# Supplementary Note: Sequential Substitutions in an 82-Residue Minibinder Against an OmpA Family Protein

The target was an OmpA family protein from Rhizobiaceae, and the sequence used may be one domain of it. Domains of this family typically bind peptidoglycan.

Target sequence: MASLHLTNYSAGVYQLSSSQRTAIEHFVHTFEDTGLTFVVNGFSSSTADHERNLALSTARAAAVSELLVRLGVANDKIEQRSFGERLFSGNAGDGQITQSVLIHAE

The binder was a minibinder of 82 residues.

Starting binder sequence: DDDYEVEYVDPRLRDEYEGALRRAVEDLREILREQGLPDYRIVRVRVEPPPGDEPYALVHIRLRDRETGRPLPYFYFPIAPQ

Here is the predicted structure of the unmutated complex.
């Protein structure tokens, strides 16, 4: 089991930075051809309404998933999830863990 | 009746995260209830430190279908200490 936690998203931003892209490329090369599934979990903070927070987290997960496909990961080996700000009822406003994507190879 | 084990990979995490973990599990149950997933049980919760010295933990939650016993999709997400 291995994971990559992508942090340092600015509020409202879903686009991958160059450092985030590099981290994903390394992670993919480590696990390509292993038959594992890449699970992409998108998150956001609670700074907007739920609909907007969910949309942002979805866009973050989608950007990562799209990069995985471009790096050669089969679509049926990618599972995308998004949670908006949910799961963080006690931690609202912590940008390090809420403004993030967590990728897991399993 | 979900009697599940909680594994703290680093036992020092327990005091910092048990409250946050309880709330996160409650959040997850509410999400799953709204989505109408199969009758499930939580069979294991694992709490790990992140890579490096970041001030958060990673939670891995294993589920099984209560009727069939088959693995359901797991959940993996960060939590901050309380």
């Amino acid at each position: 089991m291995a994971s990559l936690h992508l942090t340092n998203y600015s509020a409202g931003v879903y686009q991958l930075s160059s450092s985030q892209r590099t981290a994903i490329e390394h992670f993919v090369h480590t696990f390509e051809d292993t038959g594992l599934t890449f699970v992409v979990n998108g998150f956001s903070s609670s700074t907007a309404d739920h609909e907007r927070n969910l949309a942002l987290s979805t866009a973050r997960a989608a950007a990562v998933s799209e990069l995985l496909v471009r790096l050669g990961v089969a679509n049926d080996k990618i599972e995308q999830r998004s949670f908006g700000e949910r799961l963080f009822s006690g931690n609202a406003g912590d940008g390090q863990i809420t403004q993030s994507v967590l990728i897991h190879a399993e | 009746d979900d009697d599940y084990e909680v594994e703290y990979v680093d036992p020092r995490l327990r005091d910092e995260y048990e409250g946050a973990l309880r709330r996160a599990v409650e959040d997850l149950r509410e999400i799953l209830r709204e989505q109408g997933l199969p009758d499930y049980r939580i069979v294991r919760v694992r709490v790990e430190p992140p890579p490096g010295d970041e001030p958060y933990a990673l939670v891995h939650i294993r589920l099984r279908d209560r009727e069939t016993g088959r693995p359901l999709p797991y959940f993996y997400f960060p939590i901050a200490p309380q």

The site on the target combined two kinds of surface. One was a loop region running from F83 through R86, L87, F88 and S89 to N91, which offered greasy side chains, exposed backbone and one prominent positive charge at R86. The other was a strand surface carrying S3, H5, L102, H104 and E106, bordered by F43 and by I97 of a helix. In the starting pose, helix 1 of the binder lay along the loop region: D27 hydrogen-bonded to the backbone of target F88 and S89, I31 rested on target R86 and L87, and E34 formed a salt bridge with target R86. Strand 4 and nearby loops of the binder covered the rest, with binder Y76 on target S3, L102 and H104, and binder P78 among target H5, F43, F88 and I97.

Every structure and ranking below is a prediction model's reading of the interface, not a laboratory measurement. Each mutant was compared with the incumbent, the best design up to that point, and replaced it only when it ranked higher.

## 1. D27T, R46I, P73W and F75E

This mutant carried four substitutions: D27T in helix 1, R46I in strand 2, P73W in a loop and F75E in strand 4. It ranked lower than the starting design, which remained the incumbent. In the incumbent, D27 hydrogen-bonded to target S89 and to the backbone of F88 and S89, and F75 sat against target F83. R46 had no lasting contact, and P73 made only marginal ones with target E79 and R81. The mutant's pose was too uncertain to show what replaced them. An acid facing the aromatic F83 may have been one cost, but the four effects cannot be separated.

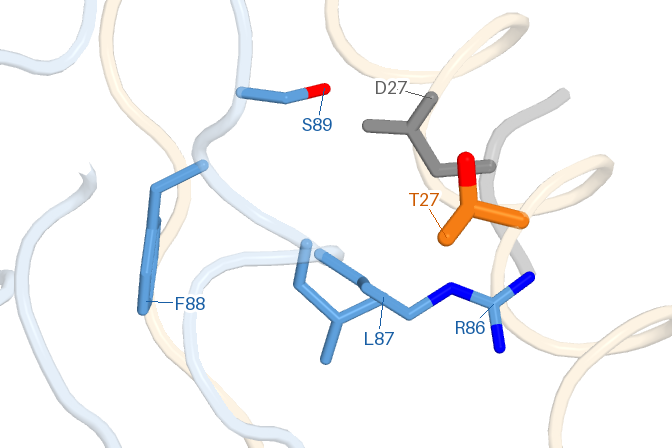
D27T, with the old side chain in gray, the new one in orange and target residues R86, L87, F88 and S89 in blue. Here and below, any dashes link polar atoms that lie close in one sampled model; the text counts only contacts that most of the models share.

## 2. A80P

The single substitution A80P lay in the loop after strand 4. It came out level with the incumbent in the prediction and was not carried forward. A80 had offered only a backbone hydrogen bond to target N91. P80 instead rested on target F88, N91 and I97, while neighboring P78 lost its contact with I97. The likely reading is an exchange: proline's larger nonpolar surface took over ground that P78 had held.

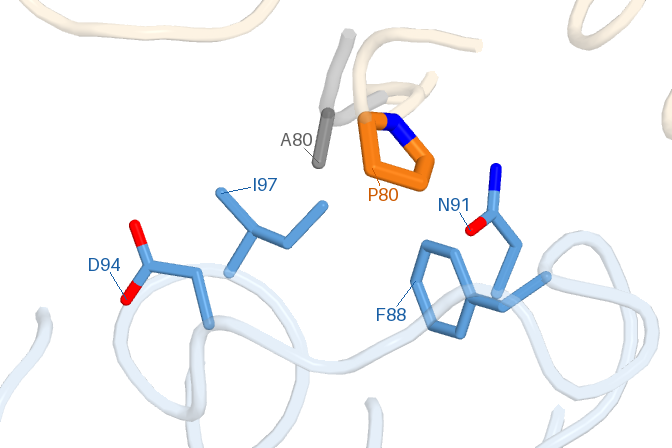
A80P, with target residues F88, N91, D94 and I97.

## 3. D27N and Y56F

Here D27N in helix 1 was paired with Y56F in a loop. The pair was expected neither to help nor to hurt, and the starting design stayed the incumbent. D27's bonds to target S89 and to the backbone of F88 and S89 gave way to an N27 bond to the backbone of target R86. F56 stayed against target H5 and I97 but, lacking the hydroxyl, lost the hydrogen bond that Y56 had made to H5. A gain at one position could have hidden a loss at the other, and this pairing cannot tell.

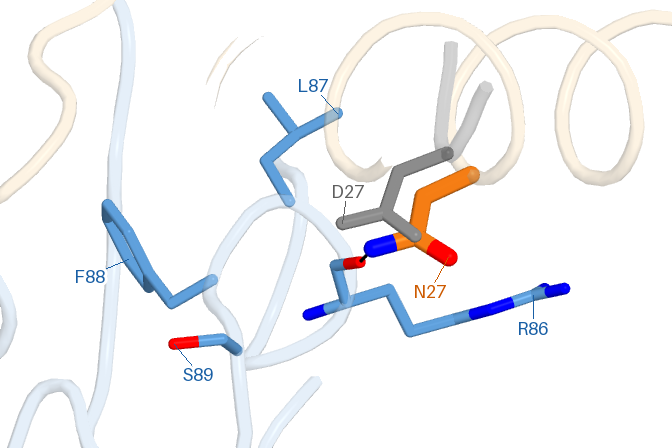
D27N, with target residues R86, L87, F88 and S89.

## 4. D27V, E34F, Y76L and P78D

This mutant combined D27V and E34F in helix 1 with Y76L and P78D in strand 4. By the score it was inferior to the incumbent, which was kept. The substitutions removed D27's polar contacts, E34's salt bridge with target R86, Y76's hydrogen bond to target S3, and P78's fit among target H5, F43, F88 and I97. The new side chains had no reliable placement. A charged D78 among largely nonpolar neighbors is one plausible problem, though no single substitution can be blamed.

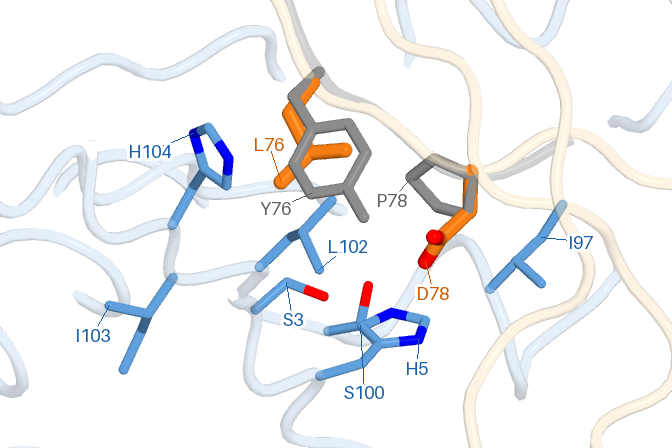
Y76L and P78D, laid onto the earlier design's pose, with target residues S3, H5, I97, S100, L102, I103 and H104.

## 5. R23F

R23F replaced a charged residue in helix 1 with an aromatic one. The mutant came out ahead in the prediction and became the incumbent. R23 had only grazed target S89 and G90, whereas F23 settled against target L87, F88 and S89. The probable reason is that a nonpolar ring suits L87 and F88 better than a positive charge does.

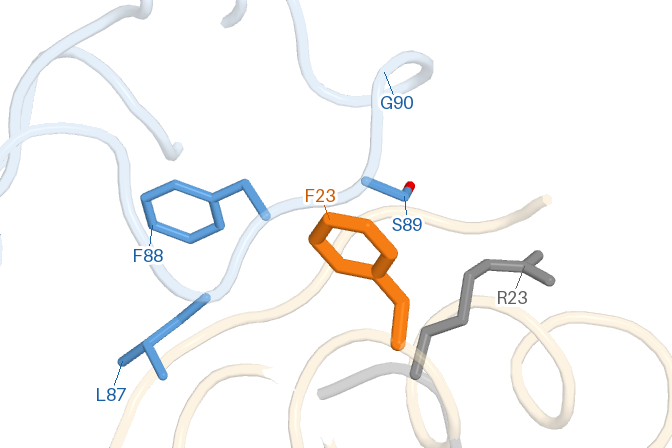
R23F, with target residues L87, F88, S89 and G90.

## 6. D27N

D27N was now made alone, on the incumbent carrying F23. This mutant ranked higher and became the new incumbent. D27 had bonded to the backbone of target L87 and touched its side chain; N27 bonded to the backbone of target R86. Nearby, L28 reached target F83 and P73 gained a backbone bond to target R81, while I31 lost L87 and Y74 lost its bond to H104. A neutral amide probably suits this stretch of exposed backbone better than a carboxylate. That the same substitution had made no difference alongside Y56F leaves open an influence of F56 or of residue 23.

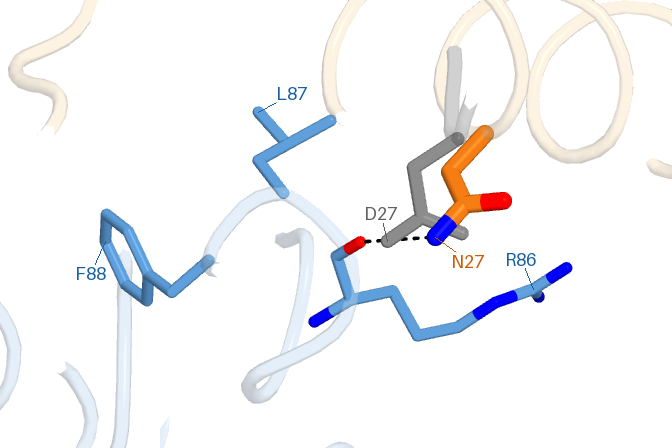
D27N, with target residues R86, L87 and F88.

## 7. F23Q, P50L, Y74R and Y76H

Four substitutions were combined: F23Q in helix 1, P50L and Y74R in loops, and Y76H in strand 4. Together they were expected to help, and the mutant became the incumbent. Q23 moved from target L87, F88 and S89 to G90 and N91. L50 gained contact with target H5 and L102, where P50 had touched nothing. R74 kept a backbone bond to target R81 but gave up M1 and E106, and H76 exchanged a broad contact with M1, S3, L102 and H104 for a hydrogen bond to H104. N27 also gained bonds to the backbone of L87 and S89, while Y56 lost its bond to H5. New nonpolar contact at L50 may have contributed, but credit belongs to the set.

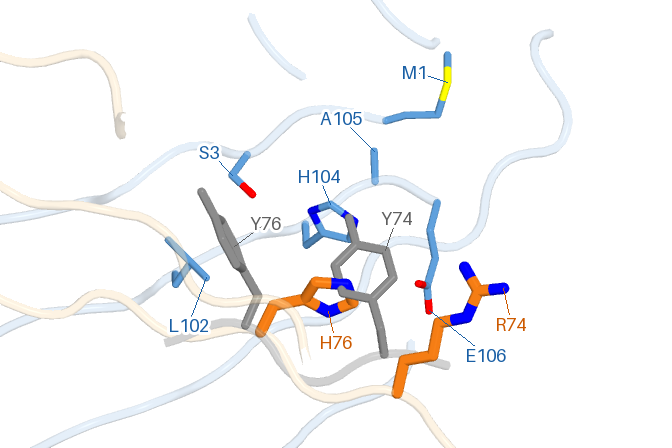
Y76H and Y74R, with target residues M1, S3, L102, H104, A105 and E106.

## 8. A20R and L50Y

A20R, in helix 1, was joined by L50Y, in a loop. By the score this mutant was superior, and it took over as the incumbent. A20's backbone bond to target N91 was replaced by contact from the R20 side chain. Y50 gave up target L102 but kept H5 and added a hydrogen bond to it. Elsewhere, H60 came to rest on target H104 and R74 on E106, while Q23 lost G90 and N91. Tyrosine's combination of ring and hydroxyl may suit H5 better than leucine, although A20R's share is unknown.

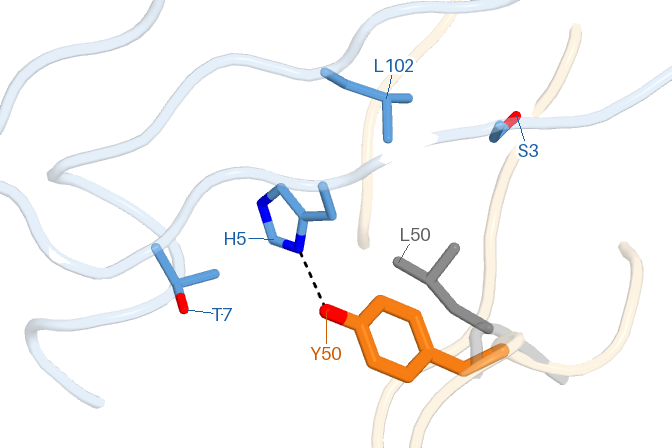
L50Y, with target residues S3, H5, T7 and L102.

## 9. H60I

H60I changed a strand 3 residue from polar aromatic to aliphatic. The mutant fell far behind in the prediction, so the incumbent was retained. H60 had rested on target H104; I60 turned up against target M1 instead. H76 also lost its contacts with target V39 and N41, and new contacts from R20 and Q23 did not make up for this. Isoleucine probably cannot replace the polar, aromatic character of histidine beside H104.

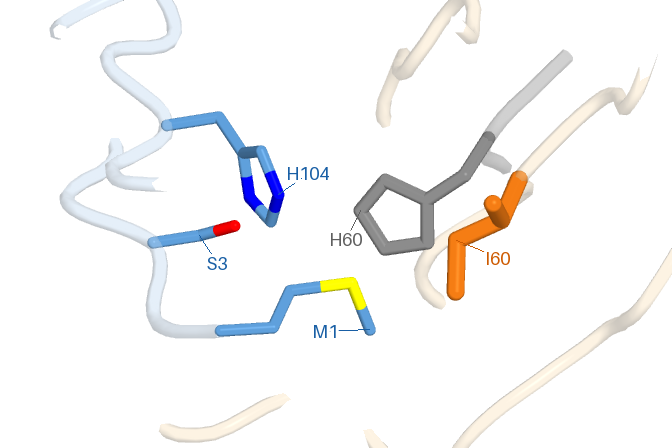
H60I, with target residues M1, S3 and H104.

## 10. P73A

P73A trimmed a loop residue next to strand 4. It was expected to hurt, and the incumbent did not change. P73 had only a marginal contact with target R81, and A73 had none. E54 and Y56 gained contacts with target Q96, while I31 lost F83 and H76 lost N41. These modest shifts do not clearly explain the result. Losing proline's rigidity in the loop is one possibility.

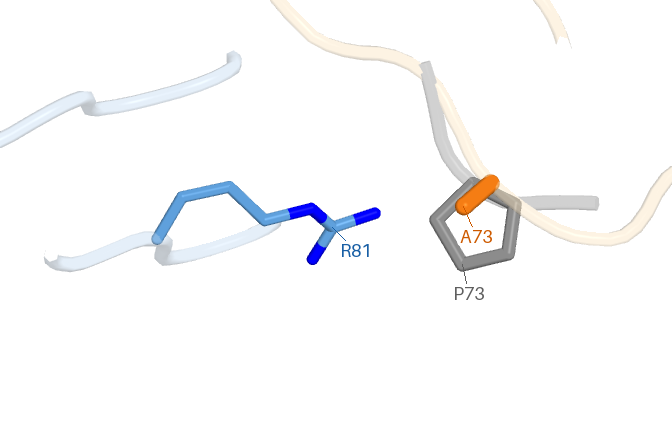
P73A, with target residue R81.

## 11. E26V and D53S

E26V in helix 1 and D53S in a loop were made together. The mutant ranked lower than the incumbent, which stayed in place. Neither E26 nor D53 had a steady target contact, and V26 gained none. S53, however, hydrogen-bonded to target H5, while Y50 lost its own bond there, L28 lost F83 and H76 lost N41. The small S53 may have displaced a better partner for H5, but this pair does not show which substitution mattered.

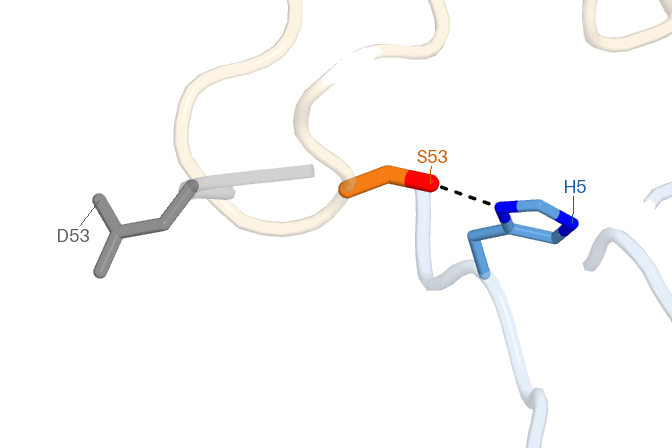
D53S, with the old binder laid onto the new pose and target residue H5.

## 12. E34D

E34D shortened an acidic side chain in helix 1. The prediction put the mutant on a par with the incumbent, and it was not adopted. Both E34 and D34 formed a salt bridge with target R86. Keeping the negative charge probably mattered more here than the length of the side chain.

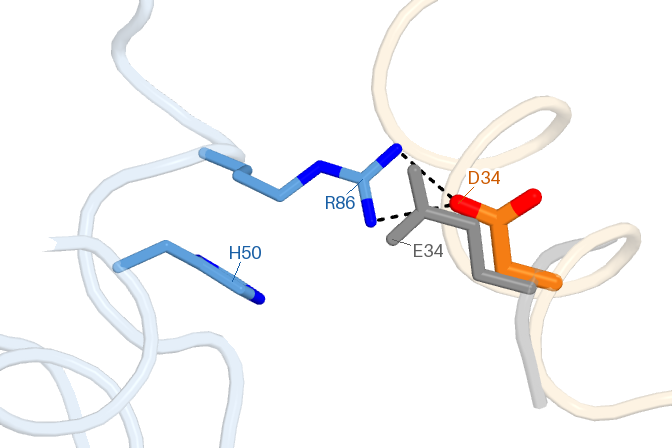
E34D, with target residues H50 and R86.

## 13. N27E

N27E put a longer, charged acid in place of the helix 1 amide. This mutant was inferior by the score, and N27 was kept. N27 had bonded to the backbone of target R86, L87 and S89. E27 held only the L87 backbone, adding a bond to S89 itself. L28 and I31 also lost target F83, and Y56 lost H5. As with D27, an acid seems to suit this backbone less well than a neutral amide.

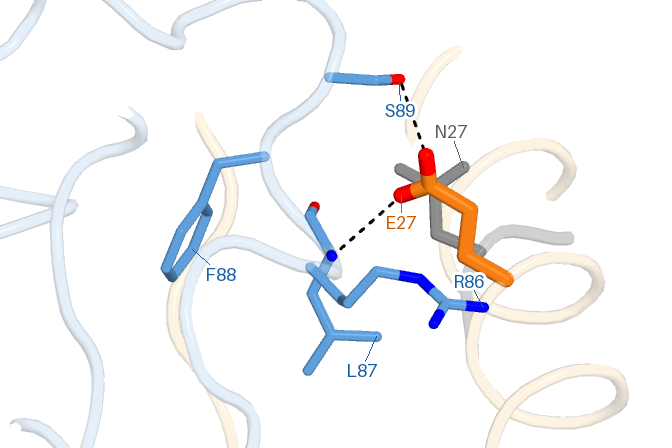
N27E, with target residues R86, L87, F88 and S89.

## 14. D53S

D53S was tried without E26V. It came out behind in the prediction, and the incumbent held. Once more S53 hydrogen-bonded to target H5 while Y50 lost its bond to the same residue. L28 lost F83 and H60 lost H104, although H76 gained a bond to E106. D53S was therefore enough by itself to lower the ranking, probably because serine's small polar group is a poor exchange for tyrosine's at H5.

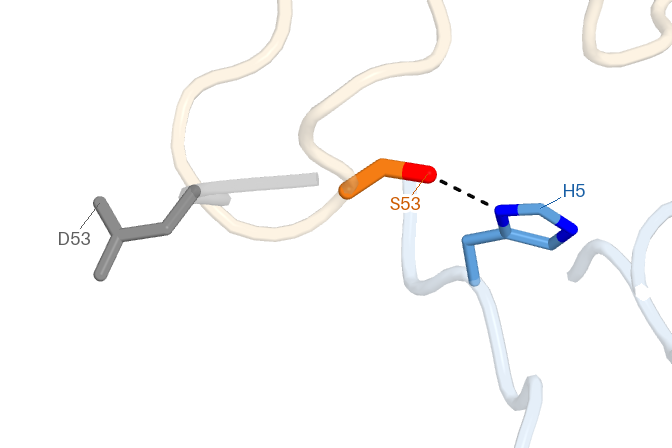
D53S, with the old binder laid onto the new pose and target residue H5.

## 15. P78L

P78L enlarged a nonpolar residue in strand 4. It ranked far lower, leaving the incumbent unchanged. P78 had sat among target H5, F43, F88 and I97; L78 kept only H5 and added L102. Y50, L58 and H60 lost contacts as well. Both residues are nonpolar, so the likely difference is shape: the larger, more flexible leucine did not fill the same space.

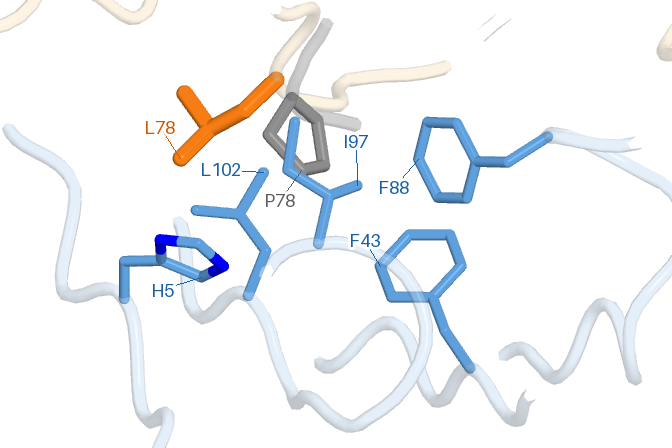
P78L, with target residues H5, F43, F88, I97 and L102.

## 16. I31P and A80T

This mutant joined I31P in helix 1 to A80T in the loop after strand 4. The pair was expected to hurt badly, and the incumbent stood. P31 kept target F83 and R86 but lost L87, while T80 made somewhat firmer contact with I97 than A80 had. N27 lost its bonds to the backbone of R86 and L87. Proline commonly disrupts helices, which may explain the damage around N27, though A80T was not tested separately.

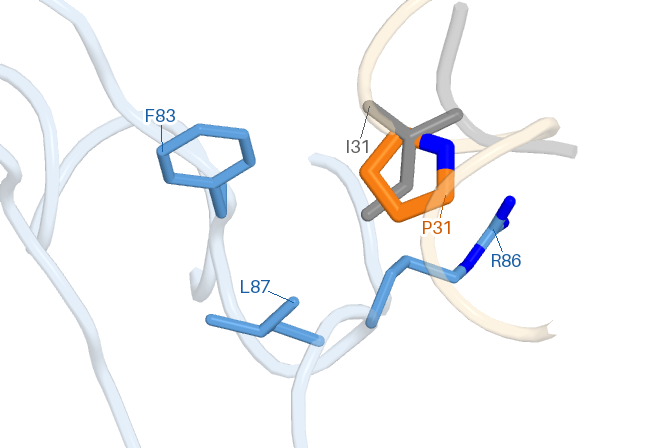
I31P, with target residues F83, R86 and L87.

## 17. I31V, Y50D, Y56R and H76K

Four substitutions came together: I31V in helix 1, Y50D and Y56R in loops, and H76K in strand 4. The mutant was far inferior by the score and was set aside. The incumbent had I31 on target F83, R86 and L87, Y50 bonded to H5, Y56 on H5 and I97 with a bond to D94, and H76 on V39, N41 and H104. None of the replacements could be placed with confidence. Losing two aromatic rings around H5 is a likely cost, but the substitutions' shares cannot be divided.

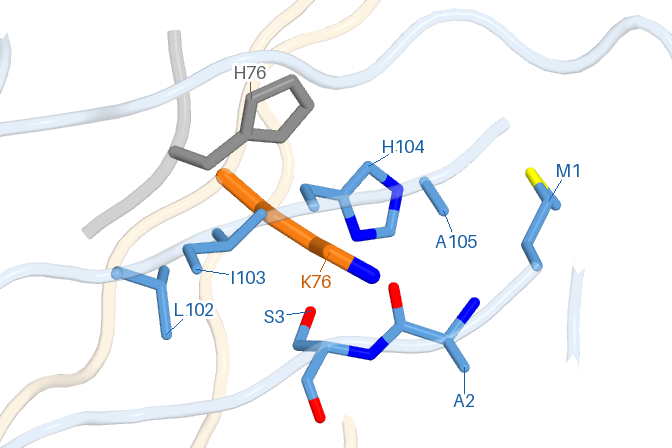
H76K, laid onto the earlier design's pose, with target residues M1, A2, S3, L102, I103, H104 and A105.

## The best design

The best design was the mutant from section 8. It carried A20R, R23Q, D27N, P50Y, Y74R and Y76H relative to the start, and it ranked far higher in the prediction, with a confidently modelled interface.

Final binder sequence: DDDYEVEYVDPRLRDEYEGRLRQAVENLREILREQGLPDYRIVRVRVEPYPGDEPYALVHIRLRDRETGRPLPRFHFPIAPQ

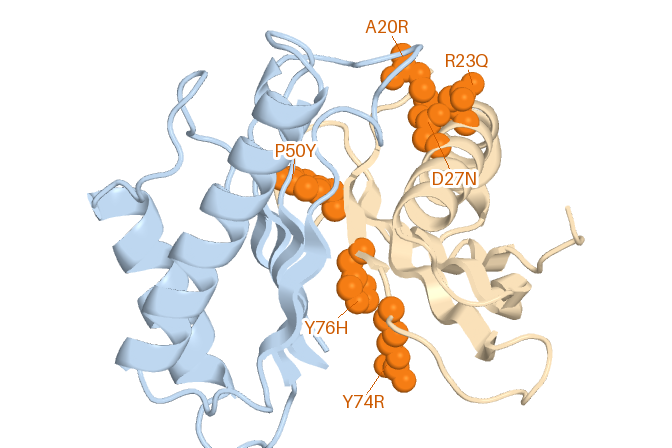
The whole final complex, with the target in pale blue, the binder in pale orange and the side chains that differ from the start as orange spheres.

## What this target wants from a binder

Along the target's loop region, the predictions favor a helix with a neutral amide at position 27. Asparagine there reached the backbone of R86, L87 and S89, and both acids ranked lower when compared with it alone. Position 34 should keep a negative charge for R86; glutamate and aspartate were equivalent. I31 covers F83, R86 and L87, and proline or valine there appeared only in mutants that fared far worse, so keeping isoleucine is prudent rather than proven. Position 23 is more open: phenylalanine beat arginine, yet glutamine was carried forward within a successful set.

Around H5, tyrosines at 50 and 56 are favored, though only combined substitutions tested them. Serine at 53 should be avoided, since it lowered the ranking even alone. Proline at 78 fits the pocket formed by H5, F43, F88 and I97; leucine was much worse, and aspartate appeared in a mutant that ranked lower.

Near H104, histidine at 60 is strongly preferred to isoleucine. Histidine at 76 and arginine at 74, which forms a salt bridge with E106 in the final model, arrived together, so their separate worth is uncertain. Proline at 73 is better kept than cut to alanine, even though its contacts do not show why. In general, the predictions favor matching charge at R86, polar groups at exposed backbone, and compact nonpolar shape in the pocket around P78.